# Nanobody replacements against a Sphingomonas GNAT acetyltransferase

A phenylalanine in a proline-rich loop was the most distinctive residue of this site on a Sphingomonas GNAT family N-acetyltransferase. Beside it ran a helix bearing leucines, glutamines and an arginine. All structures and binding effects described here were computed, not measured.

Target sequence: MTIIDDRDNHGKMTHQDMKPDRITFRDECPADAAVIRRAHASHWRAPPGFDLPAALLAPLLDQQHRLQERHIAATHPGADRRMIITDGVAVGRICLNRDARPWQIVDFALVVDAQGLGIGRAVLNAVKDEAARAGAAILLEVARDNARAQAFYHRAGFGPAGGDSGTHFRLMWSIG

Starting nanobody: EVQLVESGGGLVQAGGSLRLSCVASGINIKDILMAWYRQPPGNERDWVATIVGDLILYADSVKGRFTVSRDNAKNTLYLQMNSLEPEDTATYYCWDQYGNIWGQGTLVTVSS

Predicted complex (target, then binder):
């Protein structure tokens, strides 16, 4: 699952009369599992008419998280799994595969409290700066039904890469 | 392109059984959320069951009577319907979490 909308809120946050929040990265560790599960759950998009009792939704979201983790491990075993830290707190994760050119954003999710605050844009800009220094373009896949994520990446300068699947668009950013 | 094709519907007497199939192409159903829905005549679509990995969830109205299964080699989702009641009469659809595409469905009519 690749994704997040990060609303165009002009970077305004709890500390909005200060410089924009700095983000940092650190390697994922086993203690981060709960934050990653919450981040994945916050990006769940229920289909129209999909109505489950709340008690059943939690196990469904846990299963989706487990399947996503298994997919990443199987298809991108060399990916950097980076926790996104702001104000000393882990608020999400980005998985970045740099084993080949182009680099690939494999997974990108924020917990709900961190969305709409400019953090996703700051993370993406940091990754674009890394890629530019390495001479690498960045590839990602975004679900065809995820209009918010599509708009987020389009605003960030990603465009069609070709090779779309029946379920996902492929988007690319390159310096130039 | 993603296609989901439902089949196996028909006319059955109350208390009877049917097995519906949903053959998928253009997508691998093994590790994604798949669901069954039904639309009774003149009514909205209702959720019936969901499968994602090893987890299967059922609507209360069908629990104990319907069983979902998946054959990954055939990329096919099944709905085994037992102890059918007239209120199970509906067009049944399968659904995948990415495509959000409704096909023609398969009509199940349960006579009393």
């Amino acid at each position: 699952m690749t994704i997040i909308d990060d609303r165009d809120n002009h970077g305004k946050m709890t500390h909005q009369d200060m410089k924009p929040d700095r983000i940092t990265f650190r390697d994922e560790c086993p203690a981060d599992a709960a934050v990653i599960r919450r981040a994945h759950a916050s990006h769940w998009r229920a289909p129209p008419g999909f109505d489950l009792p709340a008690a059943l939704l939690a196990p469904l979201l846990d299963q989706q998280h487990r399947l996503q983790e298994r997919h990443i491990a199987a298809t991108h075993p060399g990916a950097d799994r980076r926790m996104i830290i702001t104000d000393g707190v882990a608020v999400g994760r980005i998985c970045l595969n740099r084993d080949a050119r182009p680099w690939q954003i494999v997974d990108f999710a924020l917990v709900v409290d961190a969305q709409g605050l400019g953090i996703g844009r700051a993370v993406l800009n940091a990754v674009k700066d890394e890629a530019a220094r390495a001479g690498a373009a960045i590839l990602l896949e975004v679900a065809r039904d995820n209009a918010r994520a599509q708009a987020f990446y389009h605003r960030a300068g990603f465009g069609p890469a070709g090779g779309d699947s029946g379920t996902h668009f492929r988007l690319m950013w390159s310096i130039g | 392109e993603v296609q989901l094709v439902e089949s196996g519907g028909g006319l059955v007497q109350a208390g009877g059984s049917l097995r519906l199939s949903c053959v998928a192409s253009g997508i691998n159903i093994k590790d994604i959320l798949m669901a069954w829905y039904r639309q009774p005549p003149g009514n909205e679509r209702d959720w019936v069951a969901t499968i994602v990995g090893d987890l299967i969830l059922y609507a209360d109205s069908v629990k104990g009577r319907f069983t979902v299964s998946r054959d990954n080699a055939k990329n096919t989702l099944y709905l085994q319907m037992n102890s059918l009641e007239p209120e199970d009469t509906a067009t049944y659809y399968c659904w995948d979490q990415y495509g959000n595409i409704w096909g023609q469905g398969t009509l199940v009519t349960v006579s009393s």

Numbering is sequential along each chain, with no antibody scheme. Initially, the nanobody's framework W47 lay against that phenylalanine, target F50. CDR2 residues V52, L55 and L57 covered the helix, and CDR3 residue W95 met target P47. Every replacement was in the nanobody, and each mutant was compared with the baseline, the best design up to that point.

## V52K+L55M+Y98S

This mutant gave a large predicted loss. In CDR2, V52 had rested on target Q63 and Q64, and L55 on P59, L60 and Q63. In CDR3, Y98 had touched target T167 and H168. No reliable binding mode emerged, so the loss could not be assigned to one replacement.

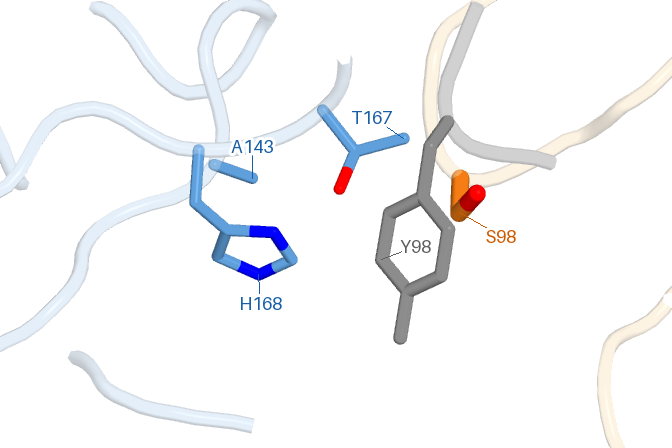
Y98S laid onto the earlier pose near target A143, T167 and H168, with the old side chain gray, the new one orange and target residues blue. In every panel, a dashed line is a polar contact in that particular model; some don't hold up in repeat predictions, and the text doesn't count them.

## L55Y+L57Y

The double tyrosine mutant came out behind in the prediction. The leucines had covered target L56, P59, L60 and Q63, whereas the mutant could not be placed with confidence. Two bulky rings with hydroxyl groups may have been too much for this mostly nonpolar patch.

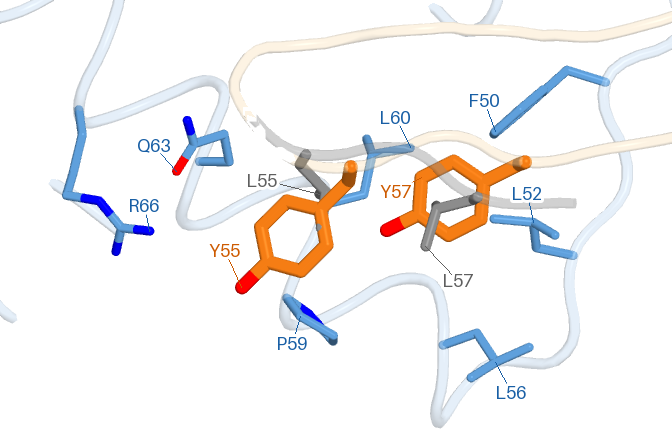
L55Y and L57Y near target F50, L52, L56, P59, L60 and Q63.

## D31T

D31T was predicted to be deleterious. This CDR1 aspartate had formed a salt bridge with target R70, which short, uncharged threonine cannot reproduce. The mutant's placement was uncertain, suggesting that the charge pair helped orient the nanobody.

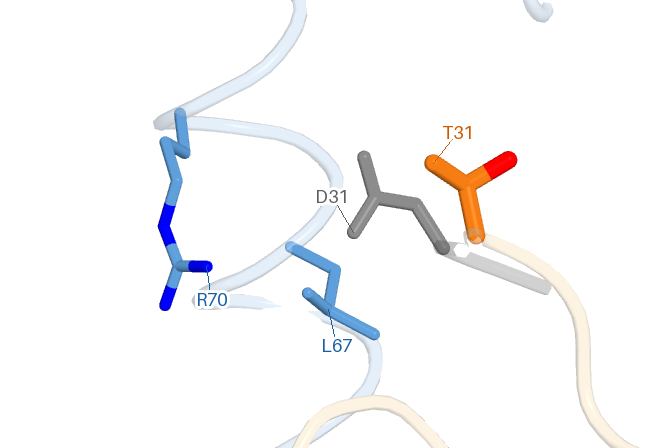
D31T beside target L67 and R70.

## L57F

L57F produced a predicted gain and became the baseline. Phenylalanine kept the leucine's contacts with target L56 and L60 and also reached L52, so the larger nonpolar surface probably filled this patch better. Nanobody T50 picked up target F50, while I27, L33 and W47 lost touch with target T167, W44 and L52, respectively.

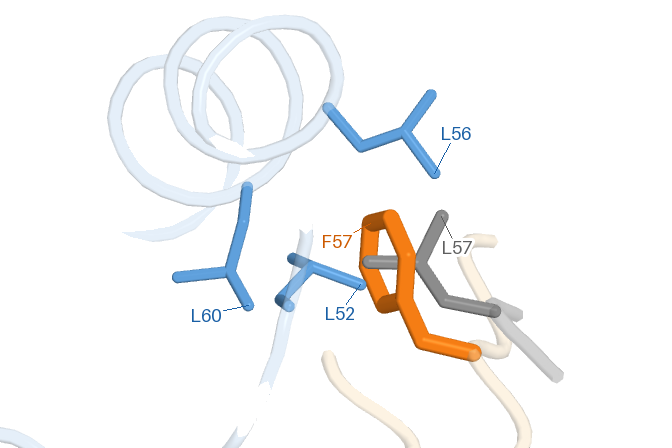
L57F among target L52, L56 and L60.

## V52S+G53Q+Y98K

This combination was computed to be favorable and was carried forward. Valine had leaned on target Q63 and Q64, whereas S52 hydrogen-bonded to both, a natural match for their amides. G53 had only grazed target Q63 and L67, but Q53 lay against them. K98 retained target T167 while giving up the tyrosine's contacts with A143 and H168.

Nearby, nanobody D54 gained a hydrogen bond to target Q63, and F57 exchanged target L56 for F50. A better polar fit along the helix was a plausible explanation, although no replacement was tested alone.

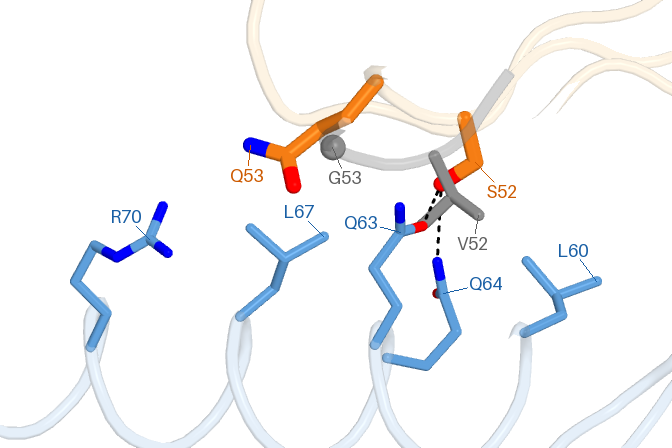
V52S and G53Q near target L60, Q63, Q64, L67 and R70.

## L55I+W95Y

The pair came out ahead in the prediction and formed the next baseline. I55 touched the same target residues as leucine had: P59, L60 and Q63. In CDR3, Y95 preserved the tryptophan's packing against target P47 and P48 and added a hydrogen bond to R45. Aromatic rings stack well on prolines, and tyrosine also offers a hydroxyl.

Nanobody Q97 reached target P47, N100 hydrogen-bonded to D145, and I101 took over T167 from K98. CDR3 may have seated better, but the two contributions were not separated.

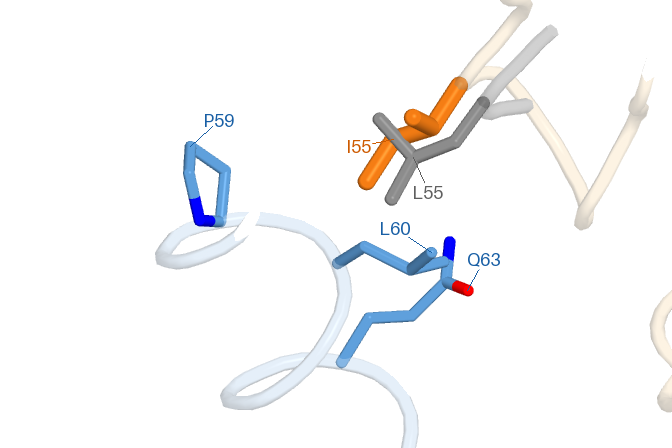
L55I against target P59, L60 and Q63.

## I32H

I32H was predicted to be neutral, so the baseline stayed. This CDR1 isoleucine had no lasting target contact, and histidine merely brushed T167. The N100 bond to target D145 and the I101 contact with T167 disappeared at no evident cost.

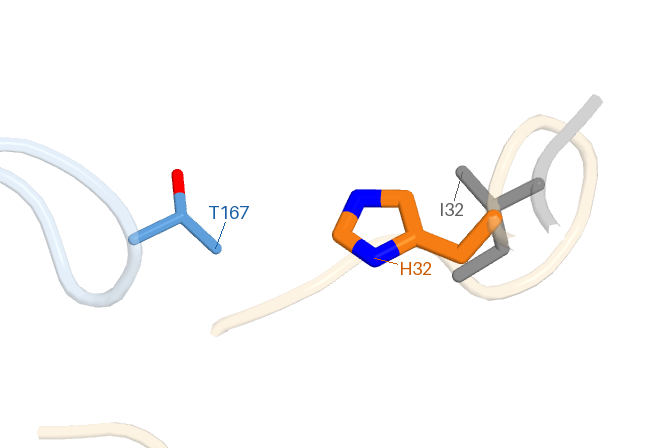
I32H near target T167.

## N28D

The prediction showed essentially no change for N28D, which was not kept. Neither side chain at this CDR1 position engaged the target steadily, so the new charge apparently had no partner.

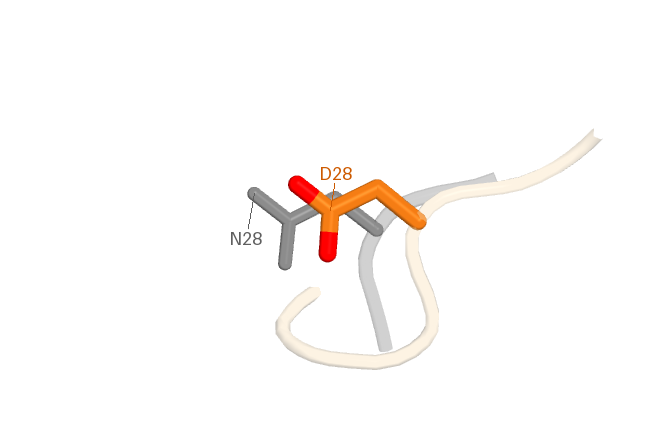
N28D, with no target residue close enough to draw.

## N28D+D96G

This mutant finished level with the baseline in the prediction and was set aside. Neither position held a steady target contact before or after. Nanobody V2, L33 and K98 picked up target G166, P47 and T167, respectively, while Y95 and the Q97 backbone lost hydrogen bonds to R45, and N100 lost its bond to D145. The exchanges may have offset each other.

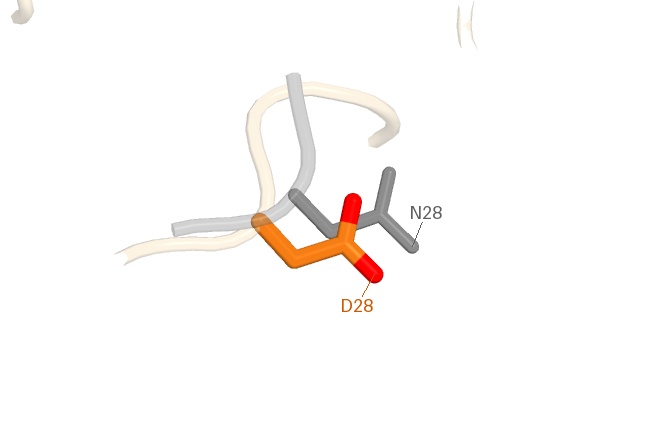
N28D from the double mutant, with no target residue within drawing range.

## S52V+F57L+K98Y

Restoring these starting residues was computed to be strongly unfavorable, and no dependable pose remained. Valine lacked the hydroxyl that S52 offered target Q63 and Q64, and leucine lacked the ring that F57 laid against F50, L52 and L60. K98 had only skimmed target R45. The result agreed with the earlier gains without ranking the three positions.

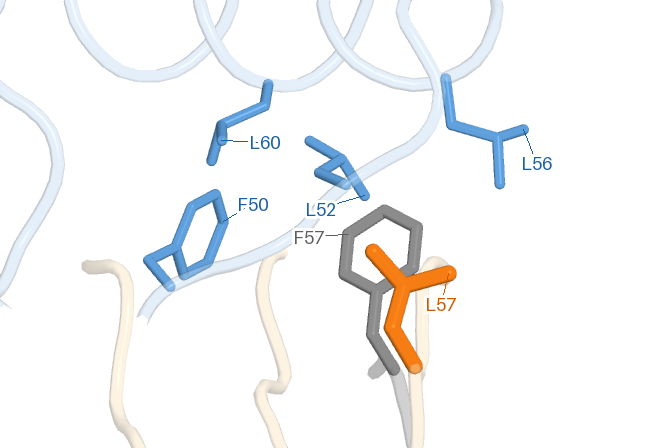
F57L near target F50, L52, L56 and L60.

## Q97A

Trimming this CDR3 glutamine to alanine brought a predicted loss. Q97 had hydrogen-bonded to target R45 through its own backbone and to the backbone of R45, and had touched P47. Alanine kept only P47. Y95 also lost target R45 and P47, and N100 lost D145, despite new contacts from V2 to G166 and K98 to H168. The glutamine probably helped hold CDR3 against the loop.

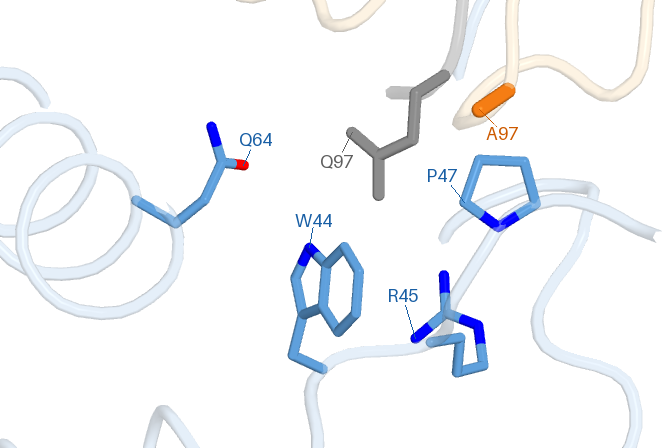
Q97A near target W44, R45, P47 and Q64.

## D31M+L33I+G99L

This mutant fell far behind in the prediction, and the nanobody shifted position. D31 had met target L67 and R70, and L33 had met L60. Afterward, M31 grazed the target's C-terminal S174 to G176, and I33 lay on M172 to S174. In CDR3, G99 had brushed target T167, while L99 found no steady partner. Q53 and I55 also lost helix contacts. Removing the salt bridge may have contributed, as with D31T.

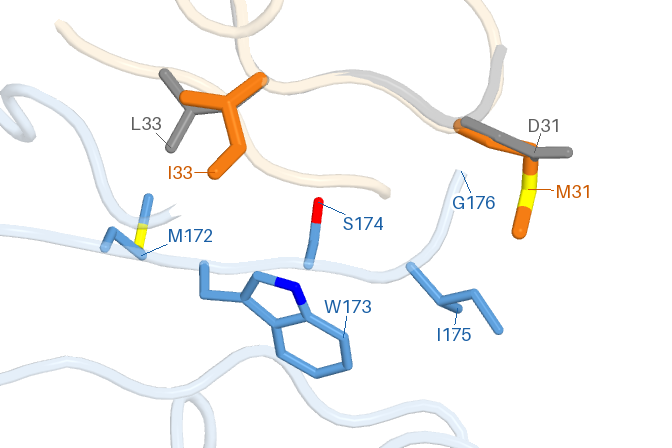
D31M and L33I near target M172 to G176, with the old binder laid onto the new pose.

## K30S+I32H

These CDR1 replacements were computed to be neutral and were not retained. Neither position had a persistent target contact in either design. D31 lost target L67, and Y95 and the Q97 backbone lost their bonds to R45, suggesting that those interactions were dispensable.

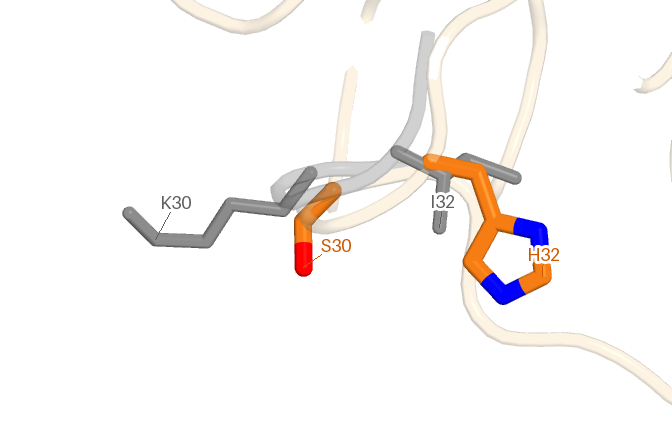
K30S and I32H, with no target residue near enough to show.

## L33F+S52G+Y95L

A large predicted loss followed these replacements, with no trustworthy placement. They added bulk where L33 met target L60, removed the S52 hydroxyl beside Q63 and Q64, and took the Y95 ring away from P47 and P48. Any of these could have mattered.

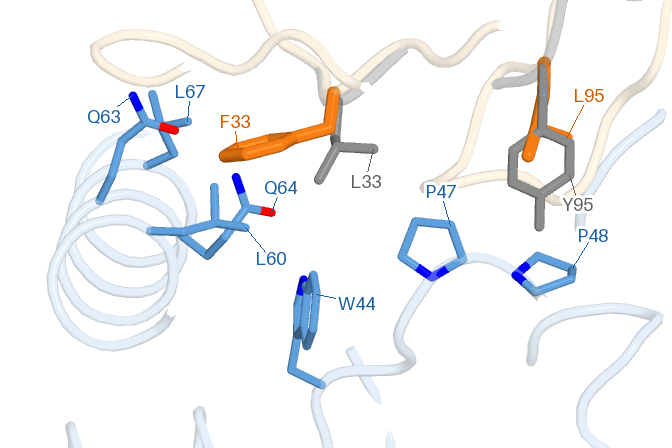
L33F and Y95L laid onto the earlier pose near target W44, P47, P48, L60 and Q64.

## K30S

K30S alone made no appreciable predicted difference and left the baseline in place. Neither lysine nor serine held on to the target, consistent with a position outside the interface.

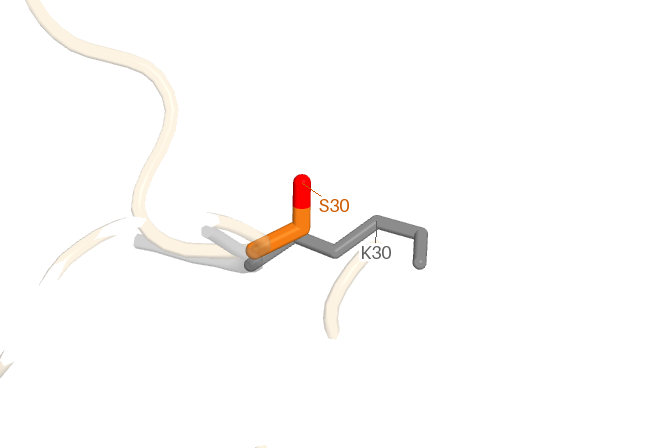
K30S, with no target residue close enough to appear.

## What this target wants from a binder

The best design carried V52S+G53Q+L55I+L57F+W95Y+Y98K. It came out far ahead of the start in the prediction, with a confidently modelled interface.

Final nanobody: EVQLVESGGGLVQAGGSLRLSCVASGINIKDILMAWYRQPPGNERDWVATISQDIIFYADSVKGRFTVSRDNAKNTLYLQMNSLEPEDTATYYCYDQKGNIWGQGTLVTVSS

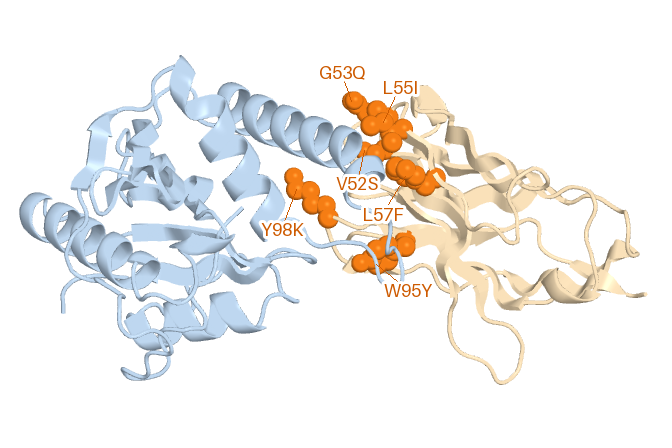
The final complex, with the target pale blue, the binder pale orange and side chains differing from the start as orange spheres.

The predictions favored nonpolar cover for target F50, L52, P59 and L60. Phenylalanine at binder position 57 had the most direct support, accompanied by aliphatic residues at 33 and 55 and framework W47. Further along the helix, they favored an acid at 31 facing target R70 and, as part of a combination, serine at 52 and glutamine at 53 around Q63, Q64 and L67.

Against the target's R45 to P48 loop, they favored glutamine at binder position 97 and, alongside L55I, tyrosine at 95, with framework Y37 and W102 also meeting P48. The replacements tried at 28, 30, 32 and 96 offered no predicted benefit. The predictions argued against removing the charge at 31, trimming 97 to alanine, placing tyrosines at both 55 and 57, or changing several contact residues in ways that gave up the hydroxyl at 52 together with the ring at 57 or 95.